The binder covered a patch of a DUF1993 domain-containing protein from Hypocreomycetidae, where aromatic and methionine side chains on helices lay alongside loops carrying proline, glycine and tryptophan.

Target sequence: MSYTLYDGSVTHALAAVRACQALILKAEAHATATSTPIDQLLDARLAPDMLPLTFQVHMITDTAQKLVARLHNVEPAPTSWPEGLRTLADVRARLDAAAAALEGADRATVEERTDATVTFGMGPGKSAELKAKDYAAGYVVPNVFFHTAMLYSILRKEGVAIGKMDYLTPFIGRYLA

Starting design, a three-helix minibinder of 63 residues: MKKIIKELKKHLLGKGYLPGNGDFEEAEKIIKEAYEEGEITKEEYEELMKALQEWSDKVWNKQ

Predicted complex (target, then binder):
Amino acid sequence: MSYTLYDGSVTHALAAVRACQALILKAEAHATATSTPIDQLLDARLAPDMLPLTFQVHMITDTAQKLVARLHNVEPAPTSWPEGLRTLADVRARLDAAAAALEGADRATVEERTDATVTFGMGPGKSAELKAKDYAAGYVVPNVFFHTAMLYSILRKEGVAIGKMDYLTPFIGRYLA
Amino acid sequence: MKKIIKELKKHLLGKGYLPGNGDFEEAEKIIKEAYEEGEITKEEYEELMKALQEWSDKVWNKQ
């Protein structure tokens, strides 16, 4: 057995969440060093009609947690409503919870469902049905990477001292040596 | 009327976004259940679902 559904989904999502944790840590250090209110960073966005940093965190963590639930054939837990990401502590807690969910994924259970059907929503009144491998490869991973890149880009625009390796290190670091 | 449906009305109808940058699937479920349980009228249901679709368009088409 070489490269599996777990490797192509859970492993990638966990690396993305860990990249987000590292980027948020640097954003906190930046805010402290520059006396920037954290709320300014949390509401920051690339354009006025785009969504803020906190939305990127939400999409990353929600998508990751739903991935784990659906790969285990479990109904995803509701996102807490009307809960928001209002503080840096909220952001860290959400990222930590997503990392813990991904770390708790059972490889054997996930692997058994590679060709099983997953049903998921893509907006109001819209649902899709895919094999788990196709759901992970075509929806989850690209979606998580999109929002992680958005999170990176928002922080970079705000002047946080980060570079591409801050994003890539949690992905590639385990393979380098 | 449940506190959550009041928050949805306040945010979706008043501000055009979900509370806490929230989840479409959860919001749709809450609105549907509120209608099925008689907590909102058919007119309120339709208004909330339209607002939710507009928010969904923003998320999917304007990032």

All structures and binding outcomes here were predicted by computer, and none was measured. Each round made swaps in the incumbent, the best binder design up to that point.

Round 1 made Gly22→Thr in the loop after helix 1 and Glu28→Asp in helix 2. Gly22 had grazed target His58 and Trp81, while Glu28 had rested on target Pro124 and hydrogen-bonded to the Gly125 backbone. The variant scored above the start and became the incumbent. In a shifted pose, Asp28 kept only the proline contact, Thr22 had no lasting partner, and binder Tyr17 and Gln63 gained contacts. The repositioning may have mattered more than either side chain.

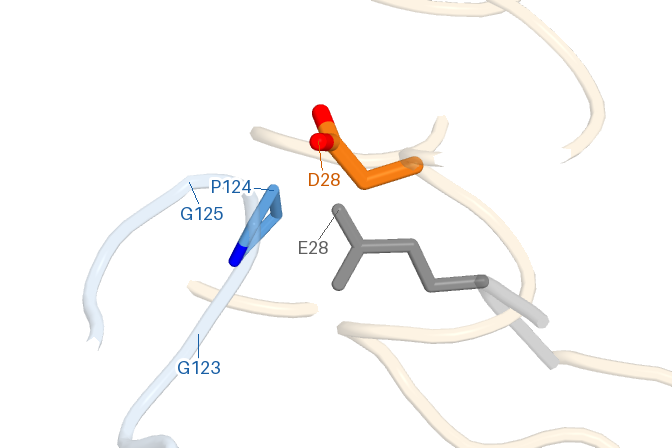
Glu28→Asp beside target Gly123, Pro124 and Gly125, with the old side chain gray, the new one orange and the target blue. The close-ups each come from a single predicted structure, whose polar contacts are dashed; the description keeps to bonds found in a majority of the models.

Round 2 paired Tyr17→Met in the loop with Val59→Phe in helix 3, replacing residues that had touched target Pro82 and Phe55, respectively. This was a poorer predicted binder than the incumbent. The pose moved, and Phe59 added target Met59, but Met17 let go of the proline. Losing an aromatic ring against proline may have outweighed the gain.

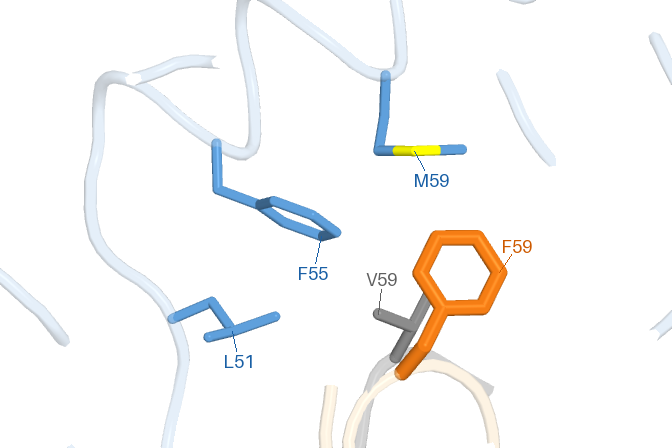
Val59→Phe with target Leu51, Phe55 and Met59.

Round 3 tried Thr22→Ile and Phe24→Ile. Thr22 had lacked a steady partner, and Phe24, in helix 2, had lain against target Gly123 and Pro124. The design scored about level with the incumbent, which stayed. Ile22 remained unengaged and Ile24 covered the same target pair, suggesting that this contact needed no aromatic ring.

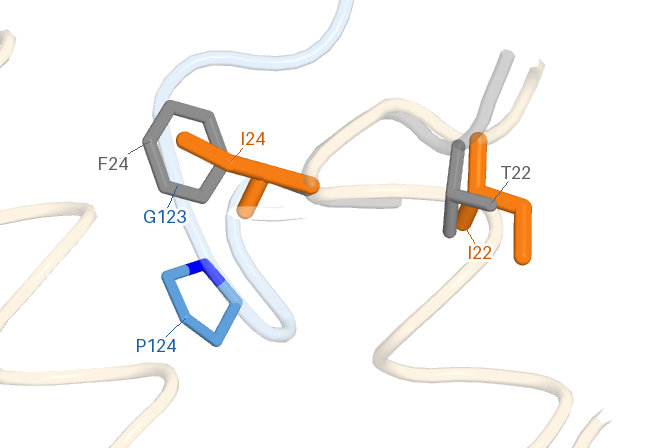
Phe24→Ile and Thr22→Ile, with target Gly123 and Pro124.

Round 4 combined Asn21→Thr, Asp28→Glu and Lys29→Arg. Loop residue Asn21 had brushed target Pro78 through Ser80, Asp28 had met target Pro124, and Lys29 had held nothing. The result scored below the incumbent. Thr21 formed a backbone hydrogen bond with target Thr79, Glu28 regained target Gly125, and Arg29 stayed free. The pose shifted, but these added bonds did not explain the decline.

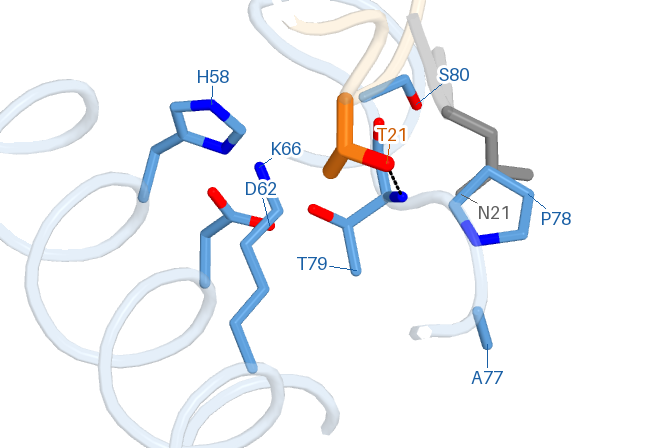
Asn21→Thr near target Pro78, Thr79 and Ser80, with the old binder overlaid on the new pose.

In round 5, Phe24→Asp and Lys58→Tyr changed the residue on target Gly123 and Pro124 and a helix 3 residue on target Leu51. A poorer predicted binder resulted. It could not be placed reliably, so its contacts were unknown. A charge at the nonpolar proline contact was one plausible cost.

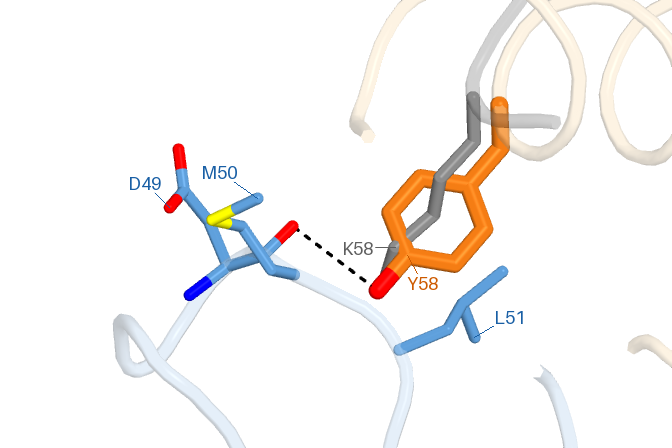
Lys58→Tyr with target Asp49, Met50 and Leu51.

Round 6 made Asp28→Ile and Gln63→Gly. Asp28 had leaned on target Pro124, and the terminal Gln63 had touched target Leu51 and hydrogen-bonded to its backbone. The pair scored far below the incumbent. No dependable pose emerged, though glycine had no side chain to offer the leucine and may have loosened the binder's end.

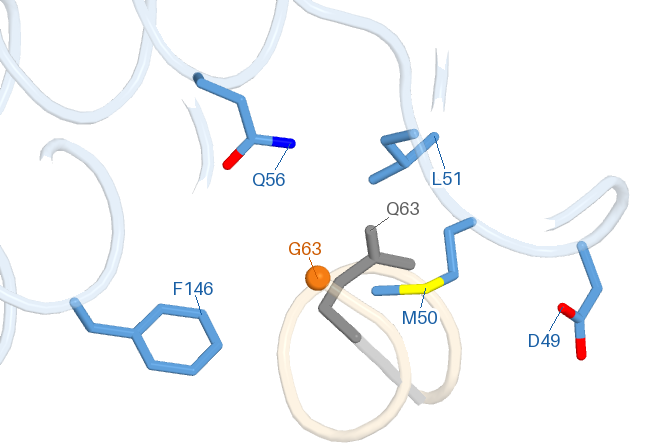
Gln63→Gly near target Leu51, Gln56 and Phe146.

Round 7 joined Asn21→Met, at the edge of target Pro78 through Ser80, with Phe24→Ile, over target Gly123 and Pro124. Predicted binding was essentially unchanged, and neither swap was kept. Both new residues reproduced the old contacts, again suggesting that isoleucine could stand in for the ring.

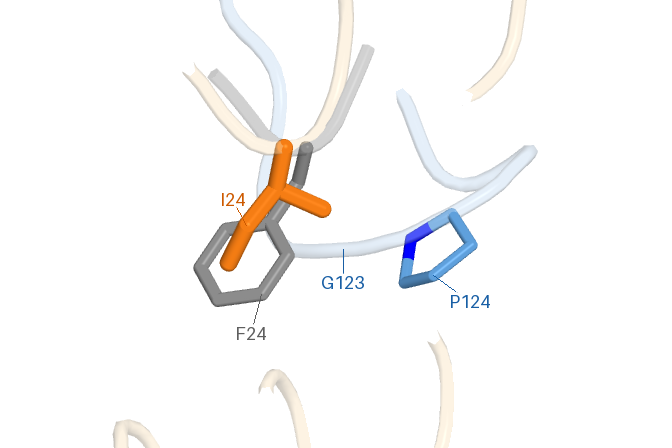
Phe24→Ile against target Gly123 and Pro124.

Round 8 tested Asn21→Val and Trp60→Ile. Asn21 had made only glancing contacts, whereas Trp60, in helix 3, had nestled against target Met59, Met122 and Tyr139 and hydrogen-bonded to the Met122 backbone. The variant scored below the incumbent. In the altered pose, Val21 skimmed target Trp81, Ile60 held nothing, and binder Trp55 left target Leu51. Isoleucine was probably too small to span the tryptophan's site.

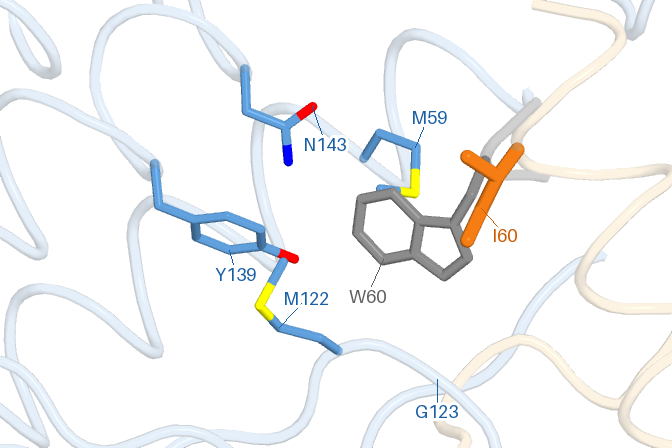
Trp60→Ile with target Met59, Met122 and Tyr139.

Round 9 brought Phe24→Tyr and Asp28→Glu to two positions that had both touched target Pro124. This design was a far poorer predicted binder. With no trustworthy pose, the cause stayed open, although an added hydroxyl and a longer acid might have crowded the same target loop.

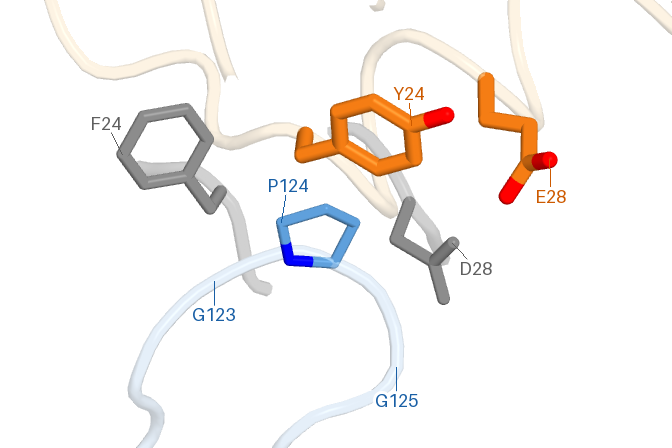
Phe24→Tyr and Asp28→Glu beside target Gly123, Pro124 and Gly125.

Round 10 made Gly20→Pro in the loop and Ile30→Leu in helix 2. Gly20 had grazed target Ser80 and Glu83, and Ile30 had made no lasting target contact. The design scored far above the incumbent and replaced it. Pro20 settled against target Glu83, binder Asn21 gained a hydrogen bond to target Ser80, and Leu30 remained off the interface. Proline restricts backbone motion and may have set the loop in a useful shape, though a contribution from Leu30 could not be excluded.

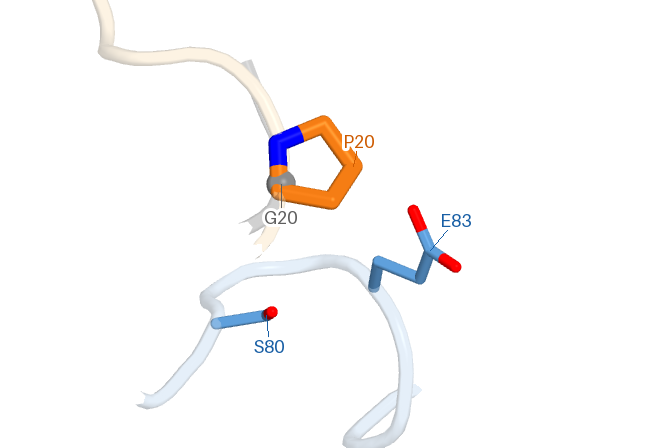
Gly20→Pro with target Ser80 and Glu83.

Round 11 altered helix 3 through Leu52→Phe and Trp60→Leu. Leu52 had touched target Pro124, and Trp60 had touched target Met122 and Tyr139. The outcome was a much poorer predicted binder. The pose changed, with Phe52 still on the proline but Leu60 only brushing target Phe55, Met59 and Gly123. As in round 8, a smaller aliphatic group seemed unable to replace the indole.

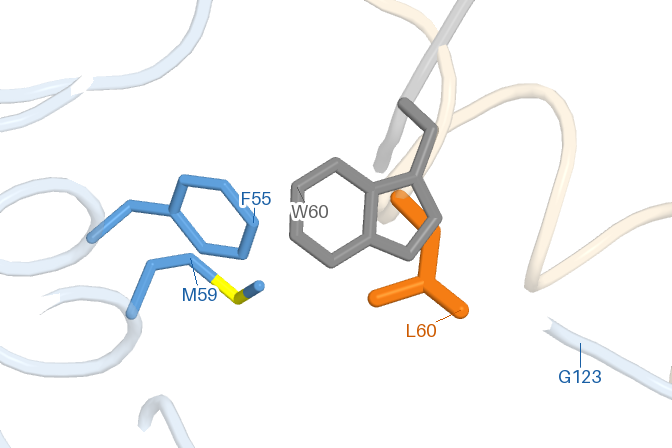
Trp60→Leu near target Phe55, Met59 and Gly123, with the old binder superimposed on the new pose.

Round 12 combined Pro20→Glu, Asn21→Asp and Gln63→Phe. On the target, the proline had met Glu83, the asparagine Ser80, and the glutamine Leu51 and Phe146. Together they scored far below the incumbent, and the binder's placement was uncertain. Two new acids near target Glu83 could have been repelled, but the three effects were inseparable.

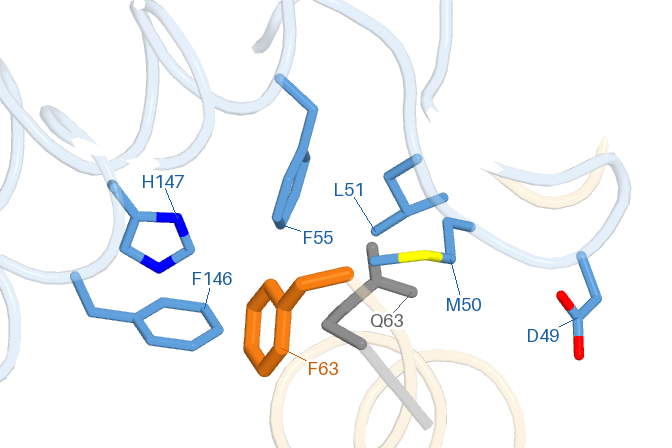
Gln63→Phe with target Leu51, Phe55, Phe146 and His147.

Round 13 tried Tyr17→Gly and Ser56→Ala. Tyr17 had lain across target Trp81 and Pro82, and Ser56, in helix 3, against target Pro124. The variant was a far poorer predicted binder. Ala56 preserved its contact, but Gly17 scarcely reached its partners and binder Asn21 lost a hydrogen bond to target Ser80. Removing the ring and loosening the loop seemed the likelier cause.

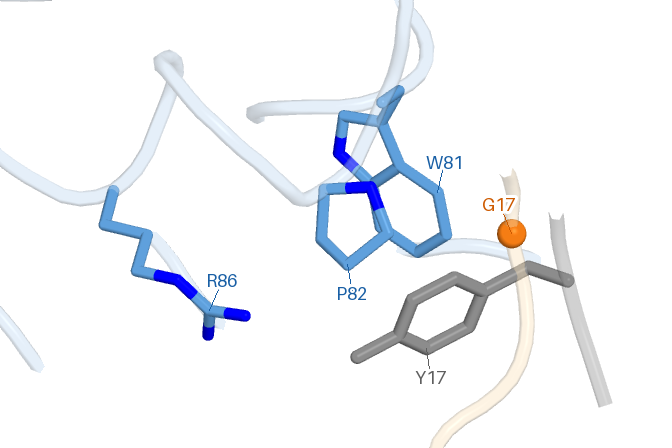
Tyr17→Gly beside target Trp81, Pro82 and Arg86.

Round 14 made Phe24→His and Trp55→Phe. Phe24 had covered target Gly123 and Pro124, while Trp55, in helix 3, had bridged target Leu51, Phe55 and Trp81. This pair scored below the incumbent. His24 retained both contacts, but the binder's new Phe55 reached only target Trp81. The smaller ring probably covered too little nonpolar surface, and histidine's polarity may also have counted.

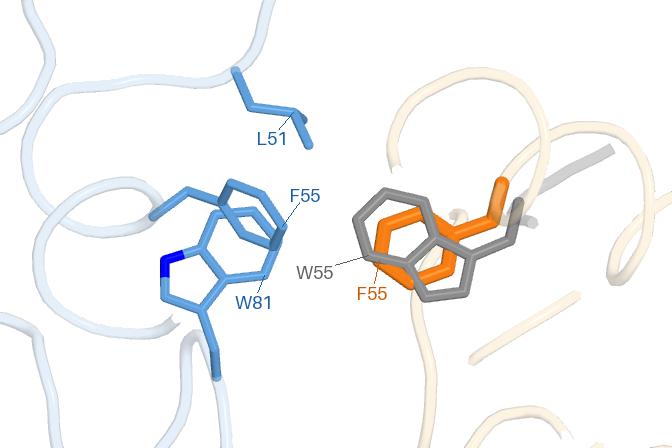
Binder Trp55→Phe among target Leu51, Phe55 and Trp81.

In round 15, Pro20→Arg and Asp28→Ser replaced residues resting on target Glu83 and Pro124, respectively. The design scored far below the incumbent. Arg20 formed no salt bridge with the glutamate and merely skimmed target Ser80, while Ser28 grazed target Gly125. Binder Asn21 again lost a bond to target Ser80, consistent with proline having organized the loop.

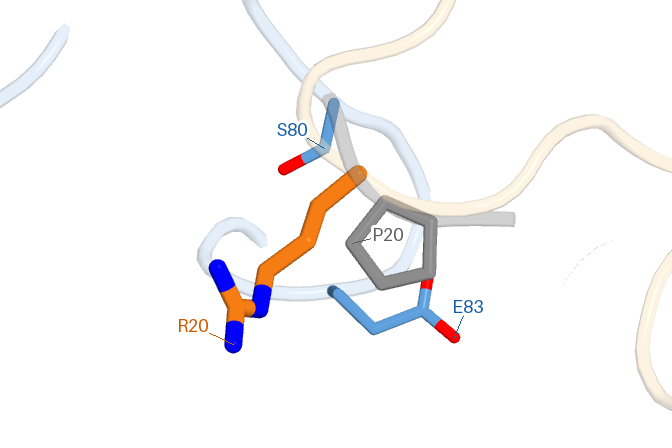
Pro20→Arg with target Ser80 and Glu83.

Round 16 combined His11→Lys in helix 1 with Pro20→Gly and Phe24→Ile. His11 had lacked a regular partner, Pro20 had met target Glu83, and Phe24 target Gly123 and Pro124. A far poorer predicted binder emerged. Lys11 formed a salt bridge with target Glu83 and Ile24 kept its contacts, but Gly20 disengaged and binder Asn21 lost its bonds to target Ser80. Since Ile24 had been tolerated earlier, losing proline was the leading explanation.

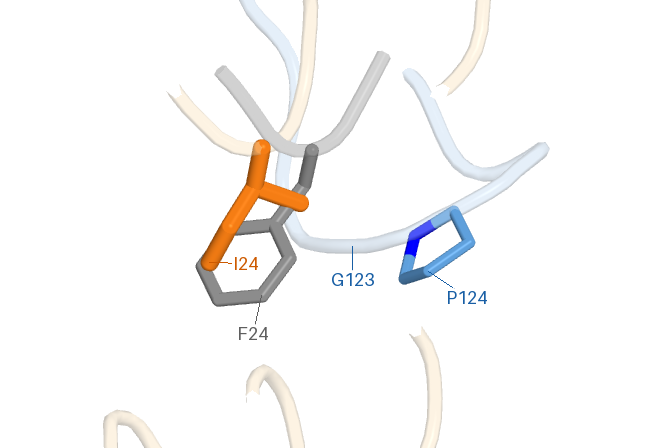
Phe24→Ile next to target Gly123 and Pro124.

Round 17 made Phe24→Ile, Glu25→Asn and Ser56→Asn. Phe24 and Ser56 had both touched target Pro124, while Glu25, in helix 2, had no steady contact in the incumbent. The variant was a better predicted binder, and all three swaps were carried forward. Ile24 and Asn56 kept the old contacts, and Asn25 lay against target Gly121 and Gly123, hydrogen-bonding to the Gly123 and Lys126 backbones. Binder Asp23 regained a salt bridge to target Lys66, though close to the like-charged target Asp62. An amide both donates and accepts hydrogen bonds, which probably suited this exposed backbone, but Asn25 was never tested alone.

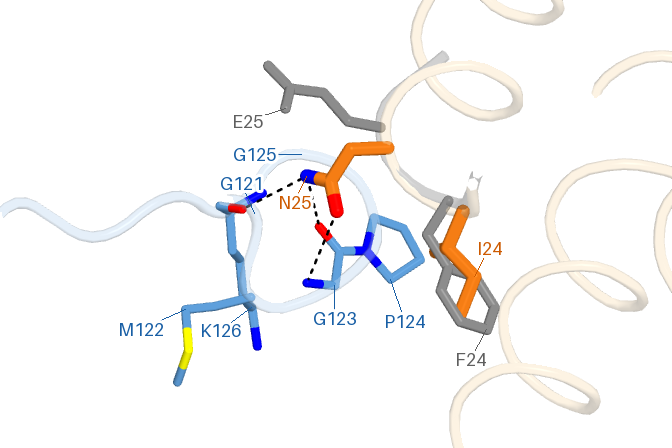
Glu25→Asn and Phe24→Ile along target Gly121 through Lys126.

Round 18 tested Asn25→Asp and Trp55→Tyr. Asn25 had held those backbone bonds, and Trp55 had spanned target Leu51, Phe55 and Trp81. The result scored far below the incumbent. Asp25 only brushed target Gly121 and Gly123, while Tyr55 traded the nonpolar contacts for a hydrogen bond to the target's Trp81 backbone. Losing the amide donor and the broad ring could both have hurt.

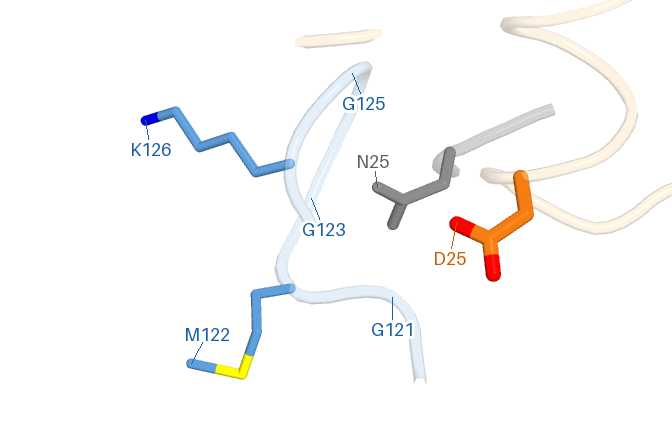
Asn25→Asp near target Gly121, Gly123 and Lys126.

The best design overall came from round 17 and was a far better predicted binder than the start, with a confidently modelled interface. It carried Gly20→Pro, Gly22→Thr, Phe24→Ile, Glu25→Asn, Glu28→Asp, Ile30→Leu and Ser56→Asn.

Final sequence: MKKIIKELKKHLLGKGYLPPNTDINEADKLIKEAYEEGEITKEEYEELMKALQEWNDKVWNKQ

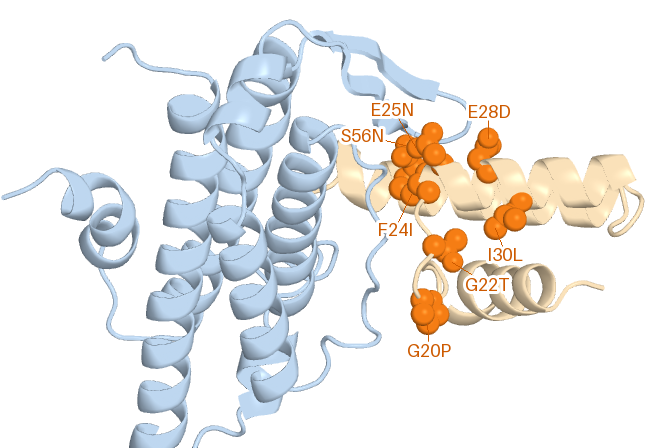
The final complex, with the target pale blue, the binder pale orange and side chains that differ from the start as orange spheres.

Because swaps always came in groups, each positional preference remained an inference. Along target Ser80 through Glu83, the predictions favored a binder loop with aromatic Tyr17, rigid Pro20 and hydrogen-bonding Asn21. Around target Pro124, they favored nonpolar isoleucine or phenylalanine at binder position 24, a neutral amide at 25 and the short aspartate at 28. Across target Leu51, Phe55, Met59 and Tyr139, they favored the binder's broad Trp55 and Trp60 rings, with Val59 between them and Gln63 bonding to the target backbone.

The changes to avoid, on these predictions, were shrinking either tryptophan, removing the binder's Tyr17 ring, replacing its Pro20, Asp28 or Gln63, and placing polar groups at 24 or an acid at 25. A new salt bridge or hydrogen bond elsewhere did not rescue designs that gave up those features.